# Gripping a strand and a loop: an antibody against an MSP domain

How do you hold on to a surface that is polar and greasy side by side? That is the problem posed by our target, an MSP domain-containing protein from Ascarididae. The site offers a strand rich in serine and threonine, a short loop containing proline and glycine, and a neighbouring patch of hydrophobic side chains.

Here is the target: MPAAGGVSTHTLSNPSGVRLAFKVKSTNNNEYRLRPVYGFVEATGNSPLEITRSAGPPKNDKLVIQFKEAAADASDAAPLFKEGALLGELTLPLNAA

And here is our starting antibody Fv: VH: QVQLKESGPGLVAPSQSLSITCTVSGFPLSYASYNWIRQPPGKGLEWLGMIAKRDITIYNSALKSRLSITKDNSKSQVFLKMNSLQTDDTARYYCARVDLSLLLIFALDYWGQGTLVTVSA VL: DIQMTQTTSSLSASLGDRVTISCRASHDIRGLLNWYQQKPDGTLKLLIYYASVLHSGVPSRFSGSGSGTDYSLTISNLEQEDVATYFCQQGLNFSLTFGGGTKLEIK

Co-folded model of the target and the binder:
Amino acid sequence: MPAAGGVSTHTLSNPSGVRLAFKVKSTNNNEYRLRPVYGFVEATGNSPLEITRSAGPPKNDKLVIQFKEAAADASDAAPLFKEGALLGELTLPLNAA
Amino acid sequence: QVQLKESGPGLVAPSQSLSITCTVSGFPLSYASYNWIRQPPGKGLEWLGMIAKRDITIYNSALKSRLSITKDNSKSQVFLKMNSLQTDDTARYYCARVDLSLLLIFALDYWGQGTLVTVSA
Amino acid sequence: DIQMTQTTSSLSASLGDRVTISCRASHDIRGLLNWYQQKPDGTLKLLIYYASVLHSGVPSRFSGSGSGTDYSLTISNLEQEDVATYFCQQGLNFSLTFGGGTKLEIK
Repeated sequence: MPAAGGVSTHTLSNPSGVRLAFKVKSTNNNEYRLRPVYGFVEATGNSPLEITRSAGPPKNDKLVIQFKEAAADASDAAPLFKEGALLGELTLPLNAA
Repeated sequence: QVQLKESGPGLVAPSQSLSITCTVSGFPLSYASYNWIRQPPGKGLEWLGMIAKRDITIYNSALKSRLSITKDNSKSQVFLKMNSLQTDDTARYYCARVDLSLLLIFALDYWGQGTLVTVSA
Repeated sequence: DIQMTQTTSSLSASLGDRVTISCRASHDIRGLLNWYQQKPDGTLKLLIYYASVLHSGVPSRFSGSGSGTDYSLTISNLEQEDVATYFCQQGLNFSLTFGGGTKLEIK
């Protein structure tokens, strides 16, 4: 991702067979905006993730995606991440040069 | 350590059925997806299908009518059945797993060694 | 279906070289691109996931890049153990497809 800033569009893929809720964080909220921060991925489905970086010095940061199993009728992901165990966590690099 | 090992018949006659077992050790089957991939001699990789939690299955559409993927969680085994074999089904058959930490990116991070199946009269 | 194309089927290079292997998707795959190494004995290992992230235990001389439809794998400082066939794979839709492979040899 360029240090001058820009937008990247990514996708989360869910091969687990269950509905997942997710929460997305970065280690650099000053230069990165994430959209959405909370969401769902249906079983065998996809969910888009937009990452926007403002201009700033070259830096190595991290994107952290936490996920949990979600009930089929859950309508809001945010409360699910207030407590309880995560099913898993994915860490990806966010590097700007 | 997670390990996957395929076990199959080696040689099968045309028009017969193939059955291959993938035995998984090191972890229970739940929350991972298990995938079957084949490679004909000297050729590339062809995904056959997957099975996930609640027995959700997806098959390669070109082969769907001939395939059945099942599992037995109590034995940590995943099964491939393929009907109506022809000589061009000769291939090395692999099982592969998407681990829990990589679920959201569909990366096949554990592979068995593969088992050769030859279809010959 | 999403077709994955590796236009170079084989590649010959010298020890210490820098080589780049290309992979093109027929549709935008939004970075959901993984790379695998197949050794001559048939053993397969994940090298890189999500276009650019090295899998655990993969030497830092491997790197991945790309976005949209165009992706590449780069091996810097080529070593003898890098003799293998390299495959790309898209993970966007649930009809997984692989590139045709690029066989790397040392001359």

Every structure and binding outcome you will meet is computed, not measured. H: and L: mark the binder's heavy and light chains, numbered sequentially rather than by an antibody scheme, and residues without a prefix belong to the target. Each variant is built on the best design so far, the incumbent, and compared with it.

## H:Arg54 to Gly, H:Ile56 to Val and L:Arg30 to Gly

These three changes, placed in the starting design, leave predicted binding about where it was, so we keep the original. In CDR-H2, H:Arg54 only grazes the target, and H:Val56 rests on Gly17 just as isoleucine does. In CDR-L1, glycine gives up most of the arginine's packing on Thr9, His10 and Thr11. That packing may be worth little, though the changes could offset one another.

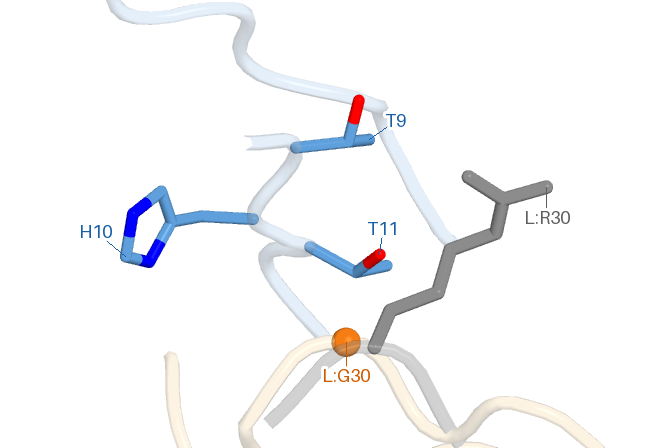
L:Arg30 to Gly beside Thr9, His10 and Thr11, with the old side chain gray, the new one orange and the target's residues blue. Here and below, any dashes link polar atoms that lie close in one sampled model; only those that persist from model to model count as bonds in the text.

## H:Leu104 to Met

If H:Leu104 becomes Met, binding is likely to be poorer. This CDR-H3 residue packs against Leu12 and Phe67 while its backbone hydrogen-bonds to that of Ser13. Methionine keeps the packing but loses the bond. Perhaps the branched leucine seats the loop better than a longer, more flexible chain can.

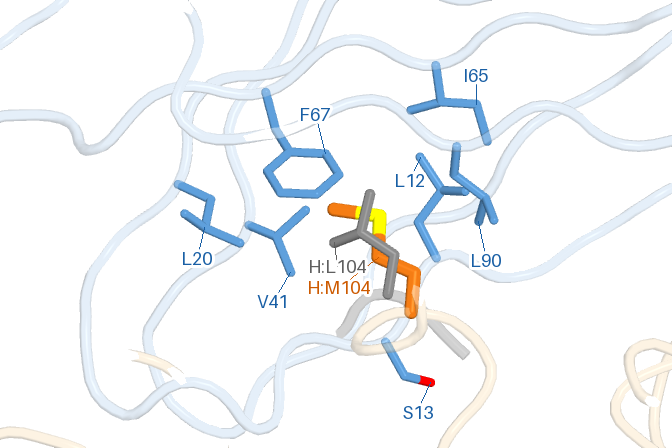
H:Leu104 to Met near Leu12, Ser13, Ile65, Phe67 and Leu90.

## L:Gly31 to Tyr

With L:Gly31 changed to Tyr, the binder is predicted to outbind the incumbent. Glycine makes no lasting contact from this spot in CDR-L1, whereas tyrosine packs on His10. An aromatic ring is a natural partner for histidine, and the added surface plausibly explains the gain. This is our new incumbent.

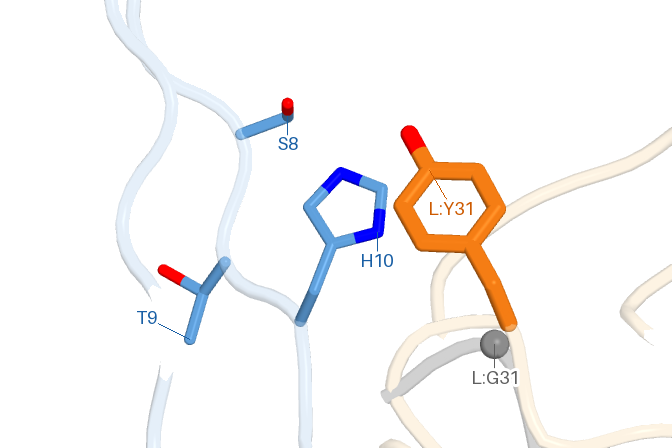
L:Gly31 to Tyr beside Ser8, Thr9 and His10.

## H:Arg54 to Asn, L:Gly91 to Ser and L:Ser95 to Pro

Taken together, these three are predicted to be strongly unfavorable. H:Arg54, which in this incumbent packs on Val18 and forms a salt bridge with Glu69, trades both for a hydrogen bond to the Gly17 backbone. In CDR-L3, L:Ser91 loses glycine's backbone bond to Ser13, while L:Pro95, like the serine before it, stays off the target. We cannot apportion the blame from this variant.

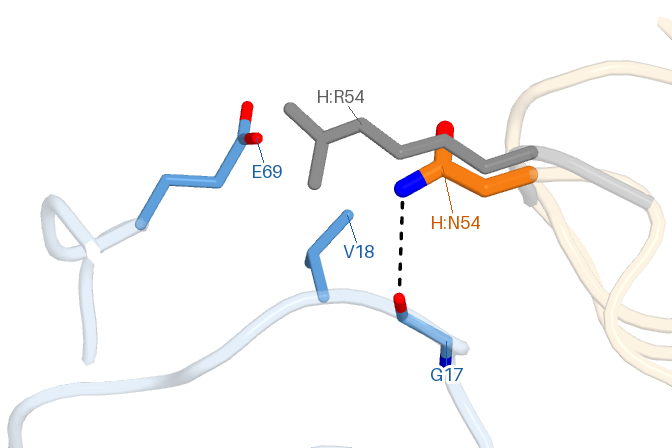
H:Arg54 to Asn near Gly17, Val18 and Glu69.

## L:Gly91 to Ser

L:Gly91 to Ser, placed alone in the incumbent, shifts predicted binding unfavorably. This time the backbone bond to Ser13 survives, but over in CDR-H1, H:Tyr31 loses Val18, Glu69 and Leu87. The local contacts don't explain this; one possibility is that even a small side chain here nudges the whole pose.

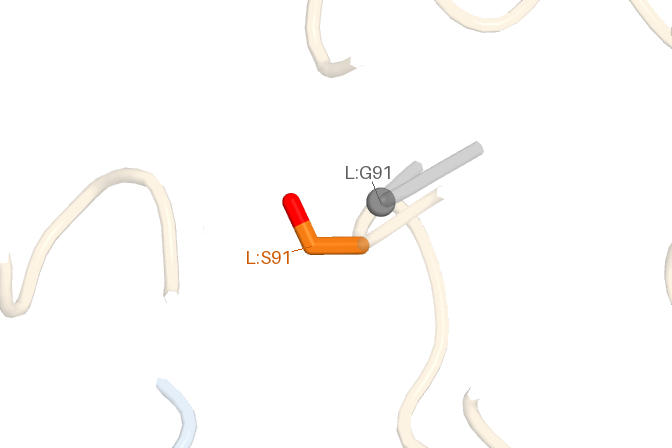
L:Gly91 to Ser, with no target residue close enough to be drawn.

## H:Ala52 to Phe

If we change H:Ala52 to Phe, we can expect poorer binding. Both residues pack on Ser16, so the large ring finds no new partner. H:Lys53 gains a salt bridge with Glu69, but H:Tyr31 again loses its contacts. I read this as too much bulk between CDR-H2 and the target's loop.

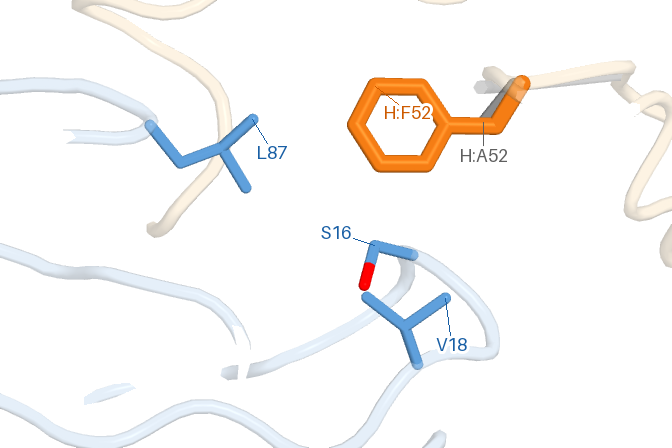
H:Ala52 to Phe near Ser16, Val18 and Leu87, with the old binder laid onto the new pose.

## L:Arg30 to Asn

With L:Arg30 changed to Asn, the modelled binder appears to match the incumbent, which stays. Asparagine does what arginine does, packing on Thr9 and His10 and hydrogen-bonding to Thr11. The positive charge seems dispensable here.

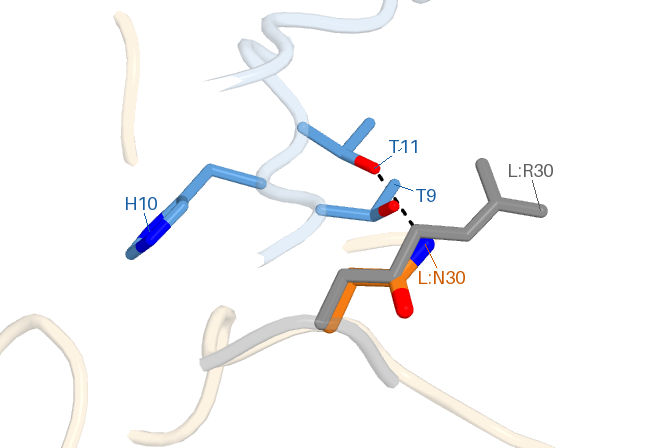
L:Arg30 to Asn beside Thr9, His10 and Thr11.

## H:Ser33 to Pro, H:Ile105 to Thr and L:Arg30 to Gly

The prediction for this trio is favorable, and we carry all three forward. H:Pro33 packs on Pro15 as serine does, and H:Thr105 settles against Leu90, which isoleucine only brushes in the incumbent. L:Gly30 gives up side-chain packing and bonds to Thr11 backbone to backbone, while L:Tyr50 in CDR-L2 moves its hydrogen bond from His10 to the Thr11 backbone.

Closer pairing with the strand is a tempting explanation. Remember, though, that this same glycine brought no net gain in earlier company, so no single change earns the credit.

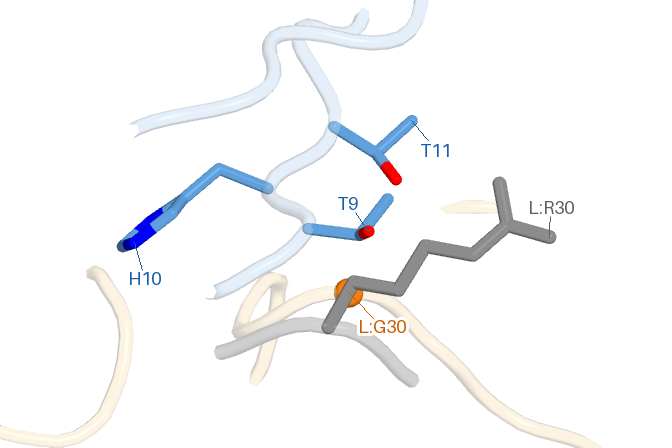
L:Arg30 to Gly alongside Thr9, His10 and Thr11.

## L:Leu32 to Val and L:Tyr50 to Arg

This pair, placed in the incumbent, moves predicted binding the unfavorable way. The shorter L:Val32 still reaches Thr11 but no longer Ser13. L:Arg50 keeps the bond to the Thr11 backbone and the packing on the target's Leu92, yet loses His10. Either loss of coverage could be responsible.

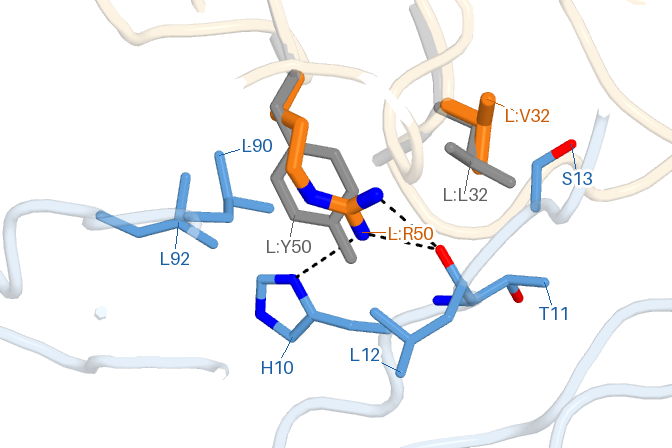
L:Tyr50 to Arg and L:Leu32 to Val near His10, Thr11, Ser13 and the target's Leu92.

## H:Pro33 to Ser and H:Phe106 to Asn

If both changes are made, binding is likely to be better. H:Ser33, the original residue, still packs on Pro15. In CDR-H3, H:Asn106 keeps phenylalanine's contact with Pro15 and adds a hydrogen bond to Ser13; elsewhere, L:Asn93 gains one to Asn46. An amide suits a serine neighbour, although the two changes are not tested apart. Together they give us a new incumbent.

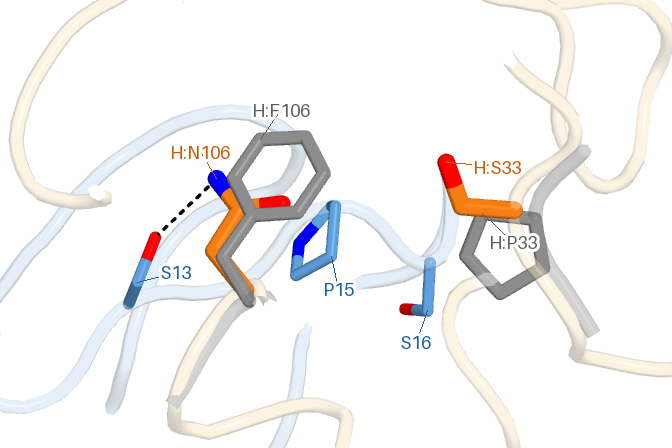
H:Phe106 to Asn and H:Pro33 to Ser near Ser13, Pro15 and Ser16.

## H:Lys53 to Asp and H:Leu104 to Lys

With these two in place, the binder is predicted to fall far short of the incumbent. No reliable pose emerges, so we can only reason from the old contacts. H:Lys53 packs on Val18 and pairs its backbone with Ser16, and H:Leu104 now nestles among Leu12, Ile65, Phe67 and Leu90. Burying a charge in that pocket should be costly, and aspartate may also be repelled by Glu69.

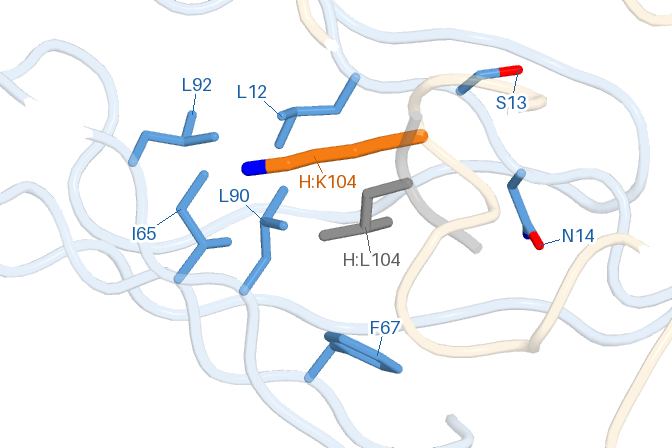
H:Leu104 to Lys near Leu12, Ile65, Phe67 and Leu90, with the variant laid onto the earlier design's pose.

## L:Gly30 to Gln

For L:Gly30 to Gln, the computed verdict is strongly unfavorable. Glutamine packs on His10 and Thr11 and hydrogen-bonds to Thr11, but the backbone pairing disappears. So do the bond from L:Tyr50 to the Thr11 backbone and the contact of L:Tyr31 with Thr9. Arginine and asparagine fit an earlier design, so I suspect it is the present, closer arrangement that needs glycine.

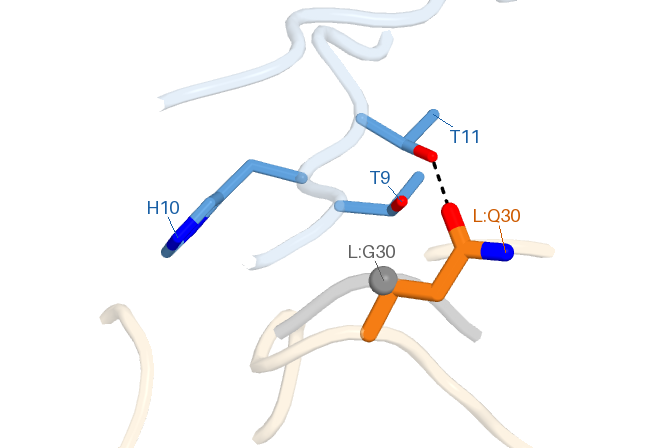
L:Gly30 to Gln beside Thr9, His10 and Thr11.

## L:Leu92 to Tyr

L:Leu92 to Tyr leaves modelled binding essentially unchanged, and we keep leucine. Both residues pack on Thr11 and Asn46 from CDR-L3, and both bond to Asn46 through the backbone. The position apparently has room for a ring but little use for one.

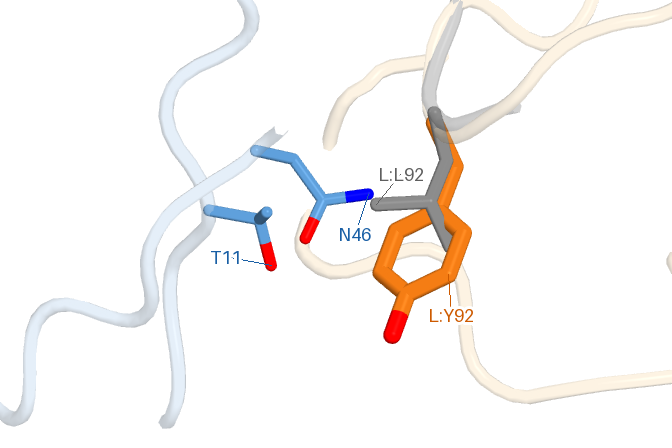
L:Leu92 to Tyr beside Thr11 and Asn46.

## H:Thr105 to Leu, H:Asn106 to Tyr and L:Leu32 to Asn

If all three are made, binding is expected to be poorer. H:Leu105 still packs on Leu90, and H:Tyr106 keeps Pro15 but drops the bond to Ser13. L:Asn32 exchanges packing for hydrogen bonds to Ser13 and the Thr11 backbone, while L:Tyr50 loses its own bond to that backbone. The new polar contacts may merely replace old ones.

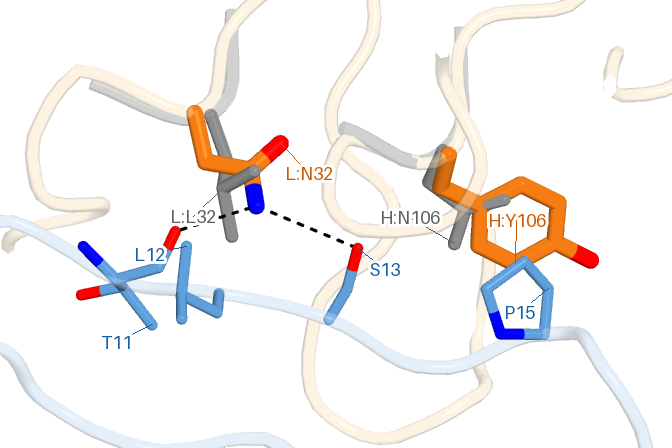
L:Leu32 to Asn and H:Asn106 to Tyr near Thr11, Ser13 and Pro15.

## H:Asn106 to Thr, L:Tyr31 to Leu and L:Tyr50 to Phe

With this set in place, the modelled binder appears to underperform the incumbent by a wide margin. H:Thr106 loses Pro15 and hardly reaches Ser13, and L:Leu31 keeps His10 but loses Thr9. L:Phe50 adds packing on Leu12 and Leu90 but, lacking a hydroxyl, forfeits the bonds to His10 and Thr11. The extra hydrophobic contact does not seem to repay the combined losses.

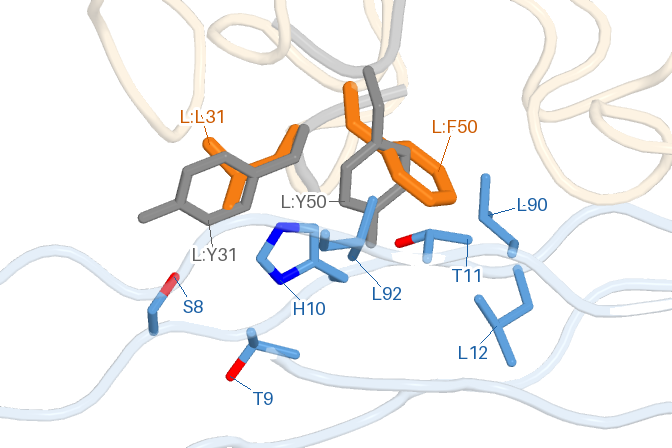
L:Tyr50 to Phe and L:Tyr31 to Leu near Thr9, His10, Thr11, Leu12 and Leu90.

## L:Ile29 to Val and L:Tyr50 to Thr

This pair is predicted to be unfavorable. L:Ile29 has only a glancing contact with Thr11, which valine loses. L:Thr50 still packs on the target's Leu92, but its hydroxyl presumably sits too close to its own backbone to reach His10 or Thr11. That looks the likelier cause, though it isn't isolated.

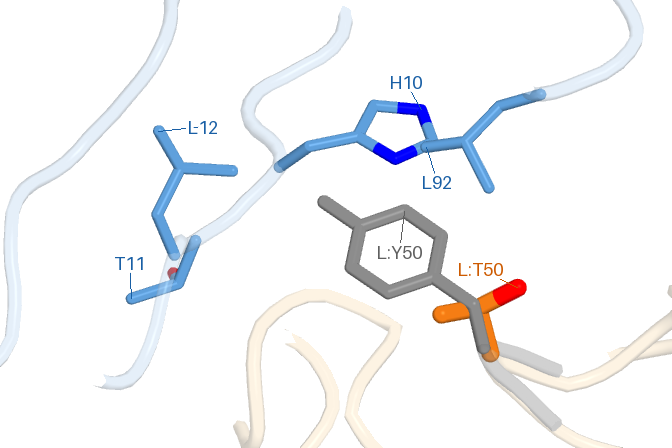
L:Tyr50 to Thr near His10, Thr11, Leu12 and the target's Leu92.

## H:Leu104 to Ser

H:Leu104 to Ser, placed in the incumbent, shifts predicted binding sharply for the worse. Serine keeps Leu12 and the backbone bond to Ser13 but abandons Ile65, Phe67 and Leu90, and L:Gly30 loses its pairing with Thr11. Compare methionine, which keeps the packing and loses the bond: this position seems to need both.

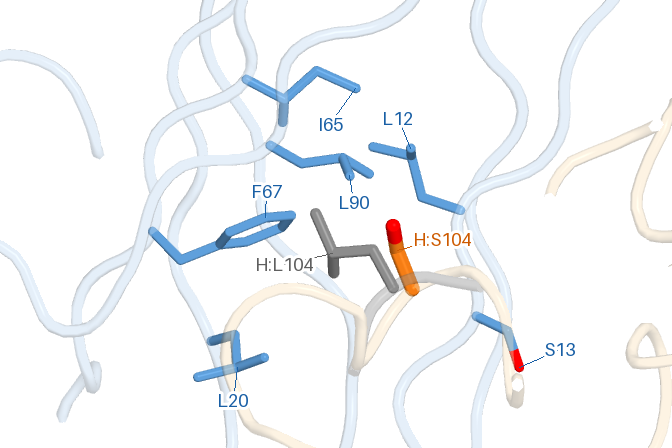
H:Leu104 to Ser near Leu12, Ser13, Ile65, Phe67 and Leu90.

## What this target wants

Our best design is the incumbent reached with H:Pro33 to Ser and H:Phe106 to Asn. It differs from the start at H:Thr105, H:Asn106, L:Gly30 and L:Tyr31, and it is predicted to bind far better, with a confidently modelled interface.

Here is its sequence: VH: QVQLKESGPGLVAPSQSLSITCTVSGFPLSYASYNWIRQPPGKGLEWLGMIAKRDITIYNSALKSRLSITKDNSKSQVFLKMNSLQTDDTARYYCARVDLSLLLTNALDYWGQGTLVTVSA VL: DIQMTQTTSSLSASLGDRVTISCRASHDIGYLLNWYQQKPDGTLKLLIYYASVLHSGVPSRFSGSGSGTDYSLTISNLEQEDVATYFCQQGLNFSLTFGGGTKLEIK

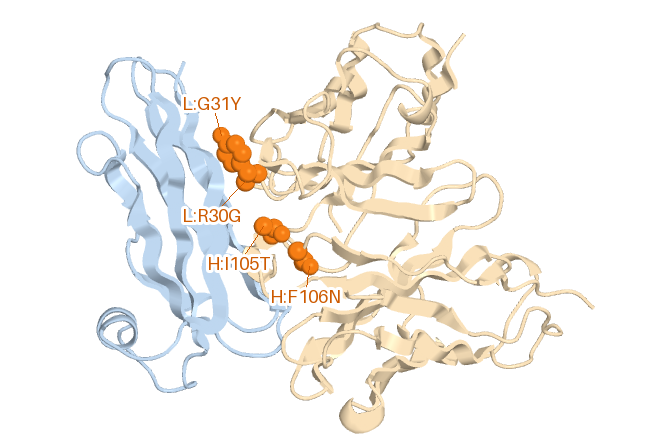
The whole final complex, with the target pale blue, the binder pale orange and the side chains that differ from the start as orange spheres.

So, what do the predictions favor? At the hydrophobic pocket, they favor the branched, nonpolar H:Leu104, with its backbone bonded to Ser13. Along the strand, they favor glycine at L:30 for backbone pairing with Thr11 and an aromatic L:Tyr31 against His10. The best design also relies on L:Tyr50 for both ring and hydroxyl, L:Leu32 for packing, H:Asn106 for a bond to Ser13 and H:Thr105 against Leu90, although these are only ever changed in combination.

At the far end, H:Tyr31, H:Lys53 and H:Arg54 hold the region around Ser16, Val18 and Glu69. The predictions favor keeping H:Ala52 and L:Gly91 small, whereas L:92 accepts leucine or tyrosine. Avoid polar or charged side chains in the pocket, and be wary of any new side-chain contact that costs you a backbone hydrogen bond to the strand.